Side-chain replacements in a minibinder against a DUF4351 protein

The starting design is a 79-residue minibinder that lays its first and third helices against a largely helical patch of its target, the DUF4351 domain-containing protein of Candidatus Viridilinea mediisalina. All structures and binding outcomes here are computed, not measured.

Target: MKLLDVDRAMLDASSNPVAMVVLLHRDAQETRGKPEERMQRKLAHFRSFFRKGYRAEDLRLLYRLLDQLLRLNEYMNEQVRATMHQIEQEEVEMDTFVTSIEELAAKEGEARGLVKGLTQGQAALLLHQVERRFGPPPPEVQQRVATLAADELLALAEALFVFASMDDVKAWLKL

Starting design: QSIKEEFREVVDLLVALLKSTNSFGDPAFVDEAFDIIKFNAEDLYEEDDDDDVDDDDLEEILEEFLEEFMEAVEELINQ

This is the structural model for those sequences.
Amino acid sequence: MKLLDVDRAMLDASSNPVAMVVLLHRDAQETRGKPEERMQRKLAHFRSFFRKGYRAEDLRLLYRLLDQLLRLNEYMNEQVRATMHQIEQEEVEMDTFVTSIEELAAKEGEARGLVKGLTQGQAALLLHQVERRFGPPPPEVQQRVATLAADELLALAEALFVFASMDDVKAWLKL
Amino acid sequence: QSIKEEFREVVDLLVALLKSTNSFGDPAFVDEAFDIIKFNAEDLYEEDDDDDVDDDDLEEILEEFLEEFMEAVEELINQ
């Protein structure tokens, strides 16, 4: 099967991160010399990230690939960052999680850190909450939390409200 | 802000993505395919005079590399 010959509608429907790489590559080719169209496709892909169910590690990598493969000048990058903030406001009913990503990216002034910061920041926040409630988390807990996908981090955050001890954290993480 | 560094970052991101997706089953085979991809990527920018490479050249190099990346992924899937 030739990946570049796959119908775009099938790629758009896929939750496989490789399908997104194919889409980014095709869009880079199609928008060469068309910066306004490239900006719109970049934003459409960013909006789709909220709906595709990617693991946090994959999402982090795809966001950096989105930035590197759909390259724009600095003026348009500022427009993209502003619009990404608006998209986050529109797409997420669990707003604190996504708003925190936007705020972290804005403080650093670099769009390329947005997705990388989200998962790392959430893991750190969760580990801080665990430490405040149950004492210093052991290394196996720290390492397991660092590998969790974004949806798993959200699920752990909600479960943490009802945990009584570090043993509950370990059981949830299957340690 | 070297063009070589930007290209290498894309290569590393794509390799990391393949390893992370765990789509191909055999970790040793996946590692071997990744080494092939990285080796081919290094051939694409062997020029010593990288300071003269601009963004248009980077996009052309990236396009050629991504076609090789897609071929490597197709070989992994067809295994």
């Amino acid at each position: 099967m030739k990946l570049l010959d796959v119908d775009r509608a099938m790629l758009d429907a896929s939750s496989n991160p490789v399908a997104m790489v194919v889409l980014l590559h095709r869009d880079a080719q199609e928008t060469r010399g068309k910066p306004e169209e490239r900006m719109q496709r970049k934003l459409a892909h960013f909006r789709s990230f909220f709906r595709k169910g990617y693991r946090a590690e994959d999402l982090r990598l795809l966001y950096r690939l989105l930035d590197q493969l759909l390259r724009l000048n600095e003026y348009m990058n500022e427009q993209v960052r502003a619009t990404m903030h608006q998209i986050e406001q529109e797409e997420v009913e669990m707003d604190t999680f996504v708003t925190s990503i936007e705020e972290l990216a804005a403080k650093e002034g670099e769009a390329r850190g947005l997705v990388k910061g989200l998962t790392q920041g959430q893991a750190a926040l969760l580990l801080h909450q665990v430490e405040r409630r149950f004492g210093p988390p052991p290394p196996e807990v720290q390492q397991r939390v660092a590998t969790l996908a974004a949806d798993e981090l959200l699920a752990l955050a909600e479960a943490l409200f009802v945990f009584a001890s570090m043993d509950d954290v370990k059981a949830w993480l299957k340690l | 802000q070297s063009i070589k560094e930007e290209f290498r970052e894309v290569v590393d991101l794509l390799v990391a993505l393949l390893k992370s997706t765990n789509s191909f089953g055999d970790p040793a085979f996946v590692d071997e395919a990744f080494d092939i991809i990285k080796f081919n990527a290094e051939d694409l920018y062997e020029e010593d005079d990288d300071d003269d490479v601009d963004d248009d050249d980077l996009e052309e190099i990236l396009e050629e590399f991504l076609e090789e990346f897609m071929e490597a992924v197709e070989e992994l899937i067809n295994q």

On binder helix 1, Leu13, Leu14 and Leu17 cover a nonpolar surface that includes target Leu61 and Leu65. Helix 3 reaches target Leu3, His25 and Arg32. Each variant is built on the template, the best design so far, and compared with it. Replacements are always in the binder.

Variant 1. Thr21 rests on target Pro17, and Leu66 on target His25 and Leu69. Do Thr21Trp and Leu66Tyr reduce binding? Result: Yes, predicted binding falls sharply. Trp21 adds contacts with target Asn16 and Asp58, but Tyr66 has no steady partner and the binder shifts. Either larger ring may be hard to accommodate.

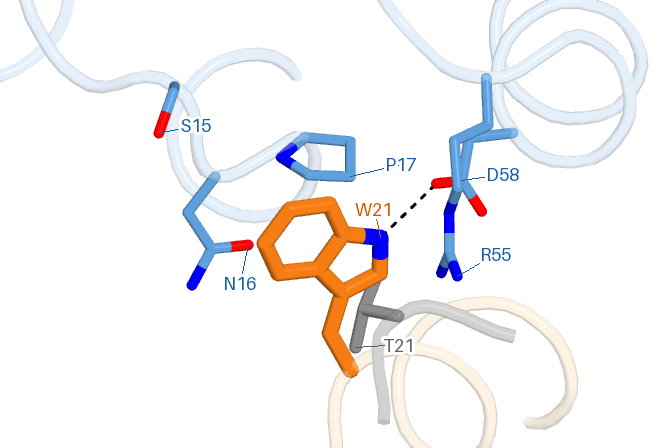
Thr21Trp, old side chain gray and new orange, with target residues including Asn16, Pro17 and Asp58 in blue. The close-ups each come from a single predicted structure, whose polar contacts are dashed; the text goes by what most predictions agree on, which may be fewer bonds.

Variant 2. Phe29 has no steady target contact, while Glu74 touches target Met1, Lys2 and Leu3. Would Phe29Tyr with Glu74Asp help or hurt the interaction? Result: Help, by prediction, and this becomes the template. Asp74 loses Met1 but keeps a hydrogen bond to the Leu3 backbone, and Tyr29 remains unengaged. These contacts do not explain the gain.

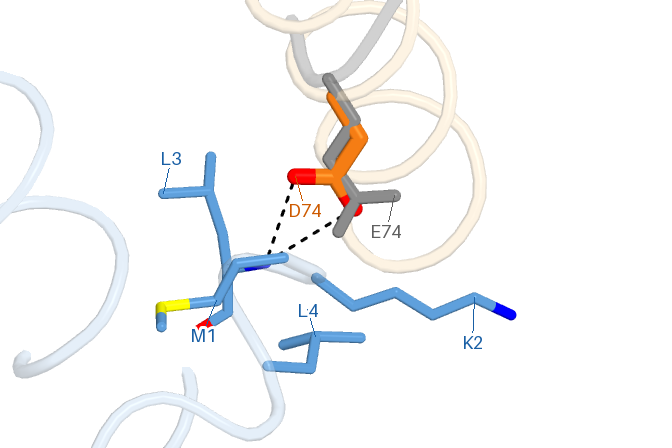
Glu74Asp beside target Met1, Lys2, Leu3 and Leu4.

Variant 3. Glu46, on helix 2, has no lasting target partner. How would you characterise the impact of Glu46Asp on the bound state? Result: The modelled state is about as stable as before, and the template stays. Asp46 also lacks a partner, which probably makes the shorter acid harmless.

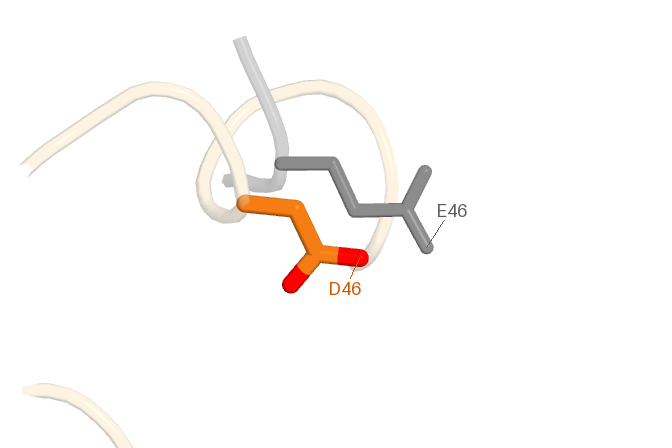
Glu46Asp, with no target residue near enough to draw.

Variant 4. Val10, on helix 1, sits against target Gln68. Up, down or flat: how does Val10Ile affect binding? Result: Down, and by a lot in the prediction. Ile10 meets target Arg64 instead, binder Leu13 trades target Arg64 and Leu65 for Leu61, and binder Glu6 loses its salt bridge to target Arg71. In this template, the added bulk seems to displace helix 1.

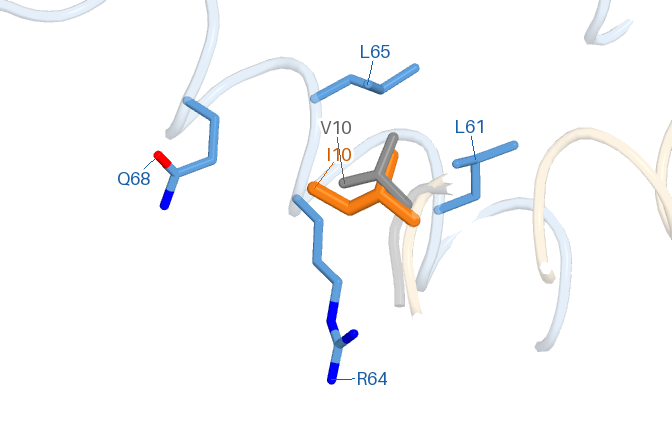
Val10Ile near target Leu61, Arg64, Leu65 and Gln68, with the old binder laid onto the new pose.

Variant 5. Phe39, on helix 2, makes no consistent target contact. Is it true that Phe39Tyr would leave binding unaffected? Result: Yes, predicted binding is essentially unaffected, and Phe39 stays. Tyr39 is equally unengaged, so its hydroxyl apparently adds nothing in this pose.

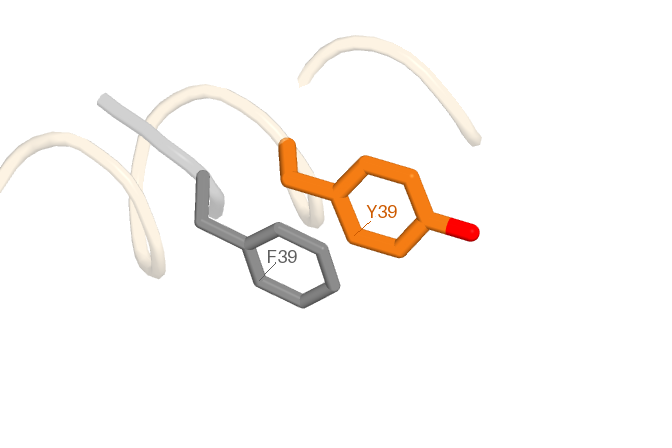
Phe39Tyr, with no target residue within drawing range.

Variant 6. On helix 3, Leu66 touches target His25 and Leu69, and Glu67 hydrogen-bonds to target His25 and Gln29. Do Leu66Met and Glu67Ser reduce binding? Result: Yes, computed binding is much weaker. Met66 keeps the same partners, while Ser67 only grazes its own. The lost hydrogen bonds are a plausible cause, though neither replacement is tested alone.

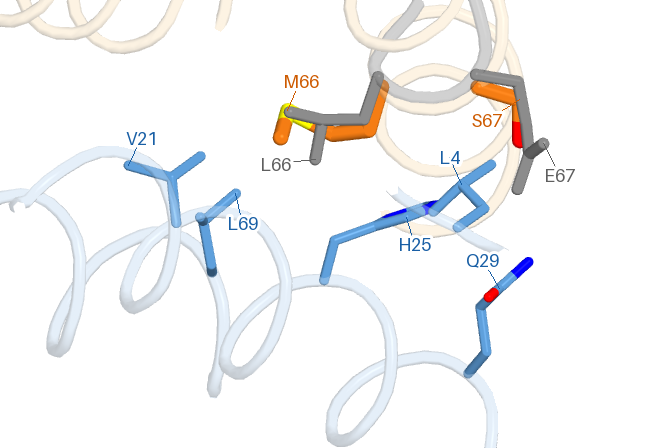
Leu66Met and Glu67Ser with target His25, Gln29 and Leu69.

Variant 7. Val10 touches target Gln68, and Ser20 hydrogen-bonds to target Arg55 and Asp58. Would Val10Ile with Ser20Lys help or hurt? Result: Hurt, severely, in the model. Lys20 forms a salt bridge with Asp58 but gives up Arg55. Ile10 again moves to target Arg64, suggesting that the new charge pair cannot offset the displacement seen in variant 4.

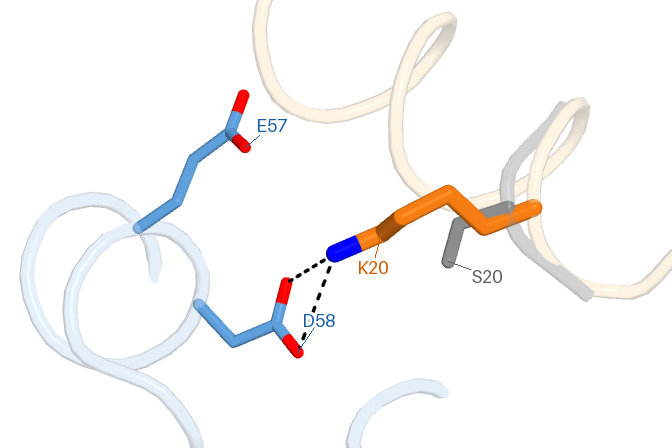
Ser20Lys near target Glu57 and Asp58, with the old binder laid onto the new pose.

Variant 8. Val10 lies against target Gln68, while nearby Asp12 has no steady target partner. What do Val10Ile and Asp12Ser do to the bound state? Result: It is predicted to be stabilised, and both enter the template. Ile10 stays on Gln68 as the pose shifts. Binder Leu17, Leu18 and Thr21 gather on target Val18, and Glu59 of binder helix 3 loses its salt bridges. Only Ser12 separates this from variant 4, so it appears to make Ile10 workable, perhaps indirectly through the pose.

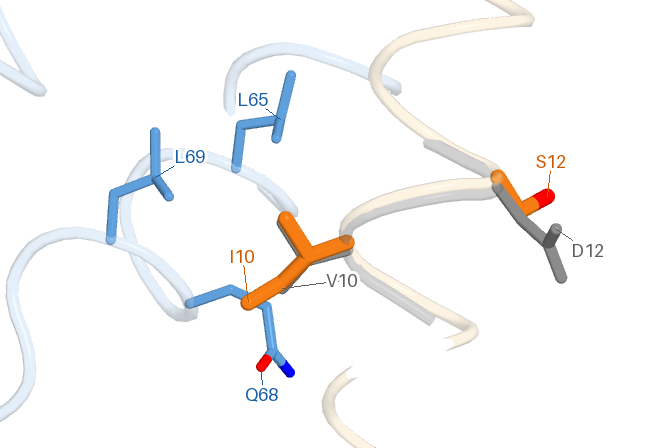
Val10Ile and Asp12Ser with target Leu65, Gln68 and Leu69.

Variant 9. Helix 2 now meets the target: Asp35 brushes target His25, and Phe39 lies across target His25, Ala28 and Gln29. Do Asp35His and Phe39Arg send binding up, down or flat? Result: Down, steeply, by prediction. His35 has no steady contact and Arg39 retains only His25. Losing the broad ring, or placing a positive charge near target Arg32, may contribute.

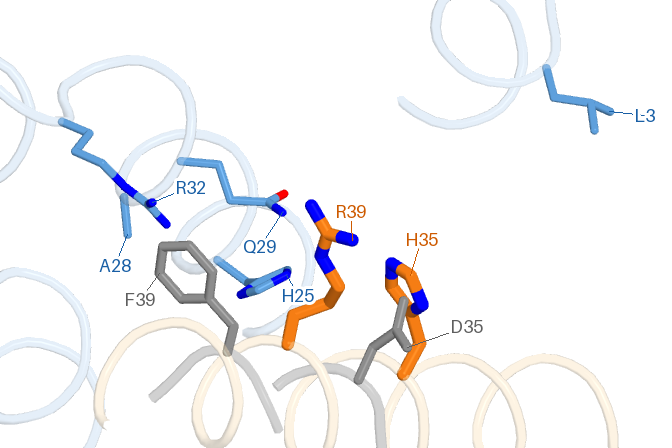
Phe39Arg and Asp35His with target His25, Ala28, Gln29 and Arg32.

Variant 10. Leu18 touches target Val18, and Glu32 touches target Val22. Is it true that Leu18Ile and Glu32Asp would leave binding unaffected? Result: No, expected binding drops greatly. Ile18 keeps its partner, but Asp32 loses Val22 and binder Thr21 leaves target Val18. The shorter acid may lack reach, or the differently branched isoleucine may disturb its neighbours.

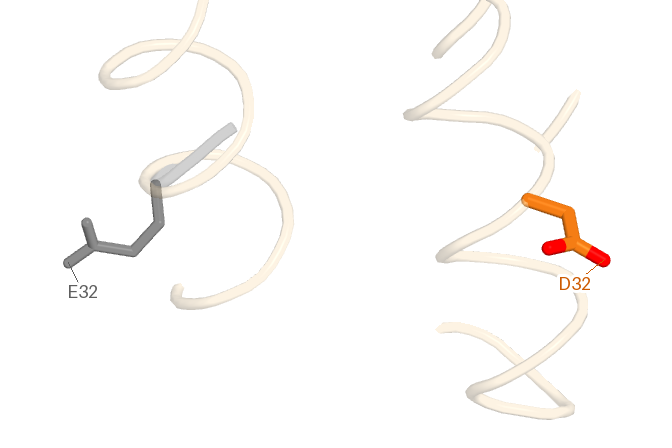
Glu32Asp, with the old binder laid onto the new pose and no target residue close enough to draw.

Variant 11. Glu6 grazes target Gln68, and Glu9 forms a salt bridge with target Arg64. Do Glu6Tyr and Glu9Trp reduce binding? Result: Yes, the predicted loss is large. Tyr6 hydrogen-bonds to target Gln68 and Arg71, and Trp9 lies against Arg64 and Gln68. These contacts may not compensate for removing two acids beside the target's arginines.

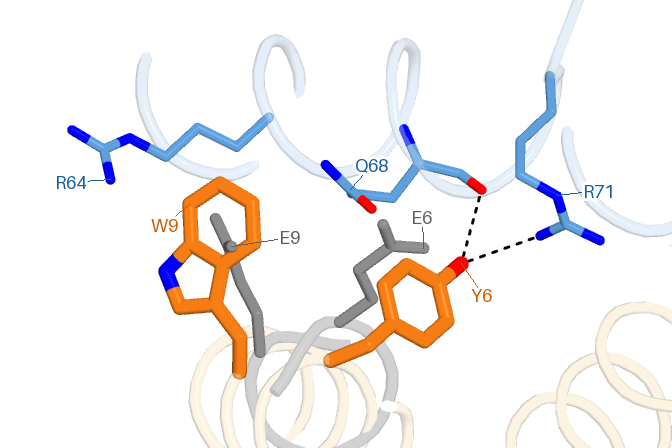
Glu9Trp and Glu6Tyr with target Arg64, Gln68 and Arg71.

Variant 12. Thr21 nestles against target Pro17 and Val18, while Glu42 only skims target Arg32. Would Thr21Ile with Glu42Tyr help or hurt? Result: Hurt, badly, in the prediction. The model finds no reliable placement for the binder, so contacts cannot show which replacement is responsible.

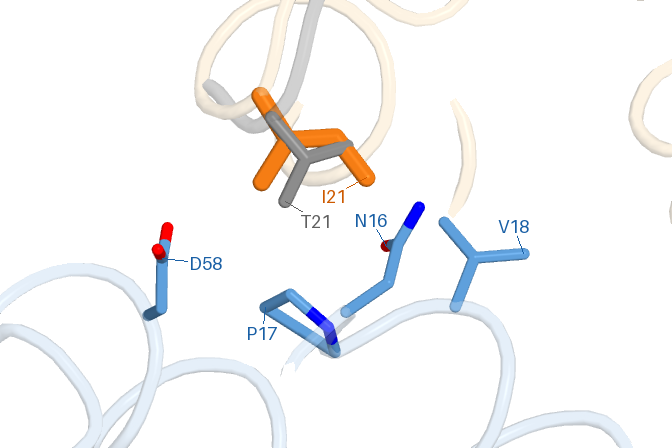
Thr21Ile with target Asn16, Pro17, Val18 and Asp58.

Variant 13. Glu6 lightly touches target Gln68, and Ala28 has no regular target partner. How would you characterise the impact of Glu6Lys and Ala28Ser? Result: The modelled bound state is strongly destabilised. The binder adopts a different pose, with neither new residue engaged. Charge reversal near target Arg64 and Arg71 is one possible cause.

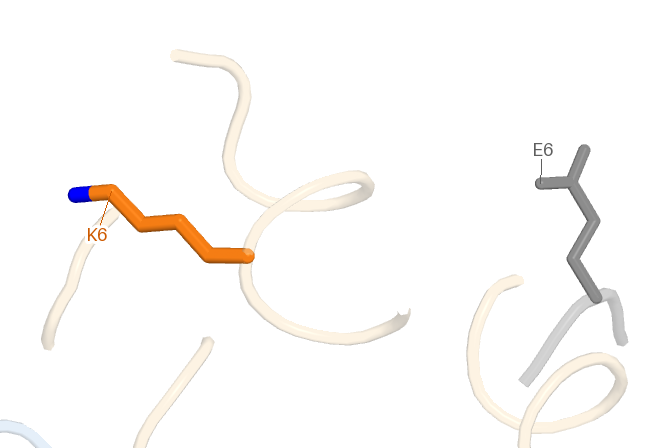
Glu6Lys, with the old binder laid onto the new pose and no target residue in drawing range.

Variant 14. Phe7, on helix 1, makes no lasting target contact. Up, down or flat: how does Phe7Val affect binding? Result: Up, by prediction, and Val7 joins the template. It has no target partner either, but binder Ile10 gains target Leu69 and binder Tyr29 gains target Val22. The smaller side chain may let the helices settle more snugly.

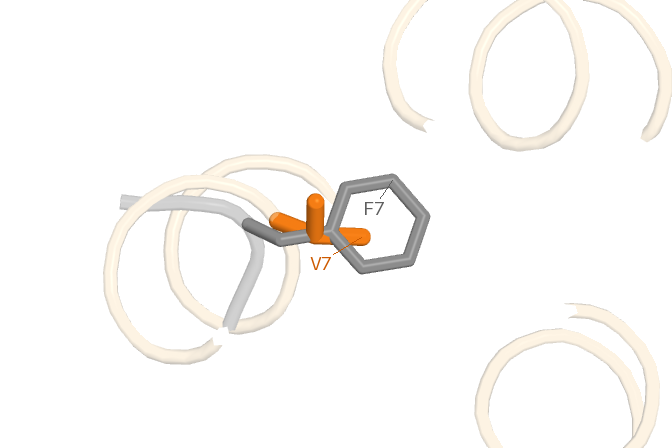
Phe7Val, with no target residue near enough to show.

Variant 15. Glu6 brushes target Gln68, and Leu14 rests on target Leu65. Is it true that Glu6Val and Leu14Gln would leave binding unaffected? Result: No, computed binding falls heavily, and no dependable pose emerges. A polar amide in a leucine-to-leucine contact is probably costly, although the lost acid may also matter.

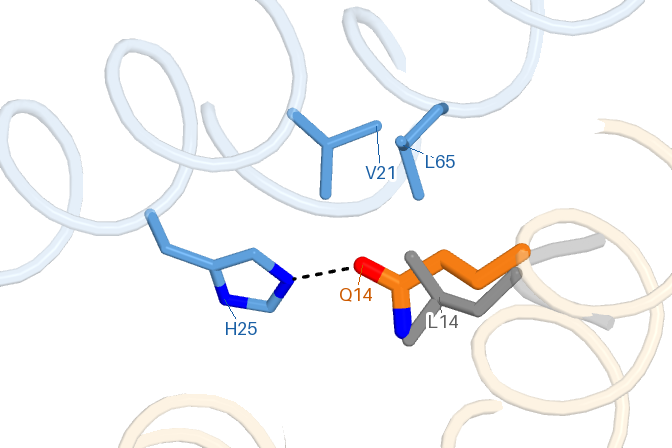
Leu14Gln with target Val21, His25 and Leu65.

Variant 16. Glu47, on helix 2, has no steady target contact in this template. Does Glu47Arg reduce binding? Result: No, predicted binding roughly holds, and the template is unchanged. Arg47 lies near the like charges of target Arg32 and Arg38. Its flexibility and the surrounding water may soften the repulsion.

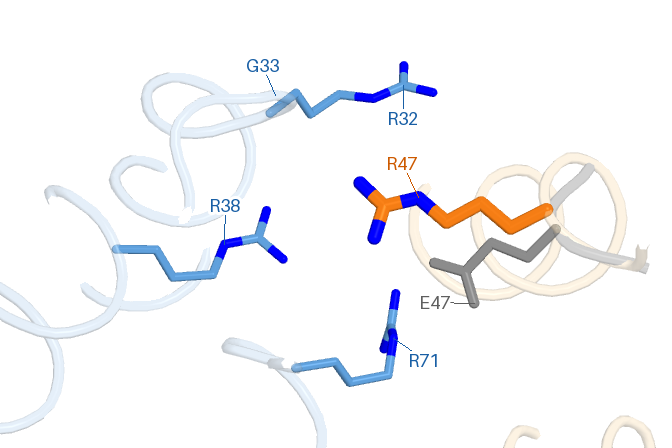
Glu47Arg with target Arg32, Arg38 and Arg71.

Variant 17. Ala28 is unengaged, while Phe39 covers target His25, Gln29 and Arg32. Would Ala28Val with Phe39Gln help or hurt? Result: Hurt, greatly, according to the model. Val28 finds no partner, Gln39 keeps only His25, and binder Ile36 leaves target Leu69, though contacts appear elsewhere with target Leu118, Leu125 and His128. As in variant 9, the missing ring is a likely but unisolated cause.

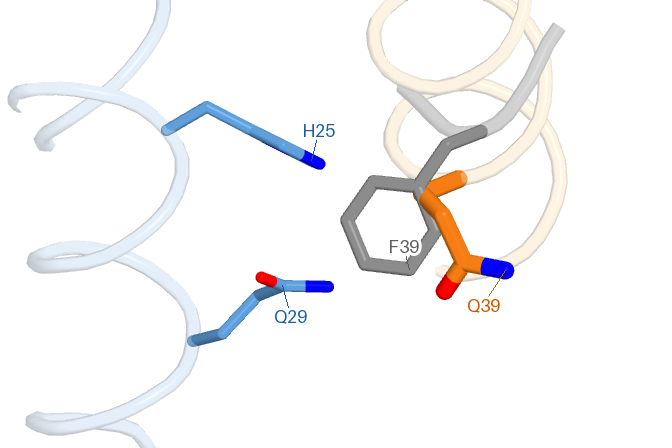
Phe39Gln near target His25 and Gln29, with the old binder laid onto the new pose.

Variant 18. Ala16 touches target Leu61, and Glu32 touches target Val22. What is the impact of Ala16His and Glu32Trp on the bound state? Result: It is predicted to be destabilised. His16 keeps Leu61, and Trp32 spreads over target Leu3, Leu4, Val18, Val21 and Val22. Binder Tyr29 and Ile36 both lose contacts, so the added bulk may gain surface at its neighbours' expense.

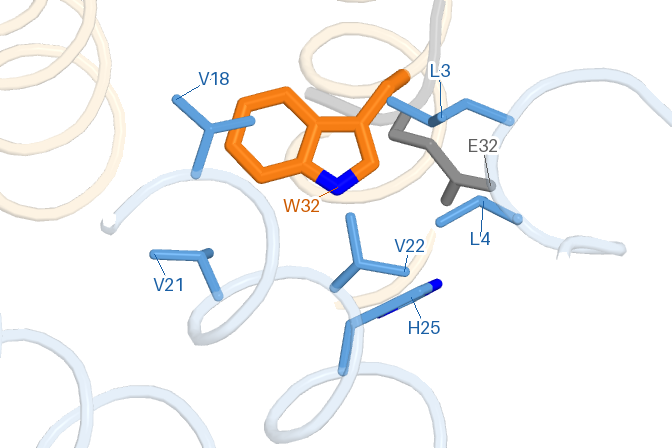
Glu32Trp with target Leu3, Leu4, Val18, Val21 and Val22.

The best design is variant 14, which carries Phe7Val, Val10Ile, Asp12Ser, Phe29Tyr and Glu74Asp. Its predicted binding is far better than the starting design's, and its confidently modelled interface uses helices 1 and 2 rather than 1 and 3.

Final design: QSIKEEVREIVSLLVALLKSTNSFGDPAYVDEAFDIIKFNAEDLYEEDDDDDVDDDDLEEILEEFLEEFMEAVDELINQ

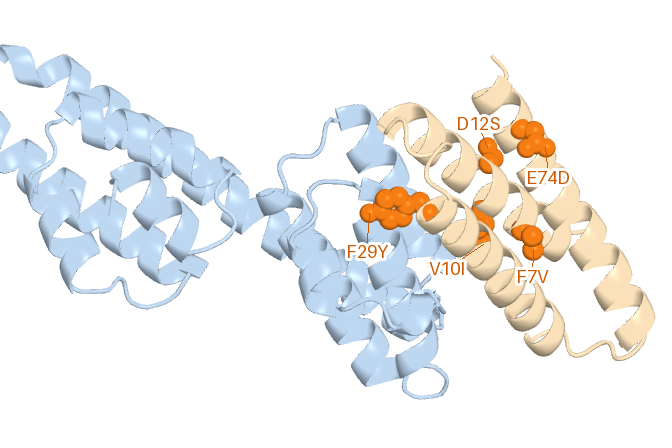
The final complex, target pale blue and binder pale orange, with side chains that differ from the start as orange spheres.

What does this target want from a binder? The predictions favor a nonpolar centre with polar edges. On binder helix 1, Ile10, Leu13, Leu14, Ala16, Leu17 and Leu18 supply aliphatic surface for target Pro17, Val18, Leu61, Leu65 and Leu69. On helix 2, Tyr29 and the long Glu32 meet target Val22, Ile36 meets target His25 and Leu69, and the aromatic Phe39 covers target His25, Gln29 and Arg32.

At the edges, the favored design pairs binder Glu9, Asp43 and Glu46 with the target's Arg64, Arg71 and Arg32. It also keeps small hydroxyl-bearing residues: Ser20 hydrogen-bonds to target Arg55 and Asp58, and Thr21 fits against target Pro17 and Val18. Binder Val7 and Ser12 appear to help indirectly, and Ile10 is favored only alongside Ser12.

The predictions disfavor variants that make binder position 14 polar, remove the ring at 39, strip the acids at 6 and 9, enlarge 20 or 21, or resize 32. All of these cautions come from paired replacements, so each is tentative. Extra contacts from large rings are not enough to improve predicted binding when existing packing or charge pairing is lost.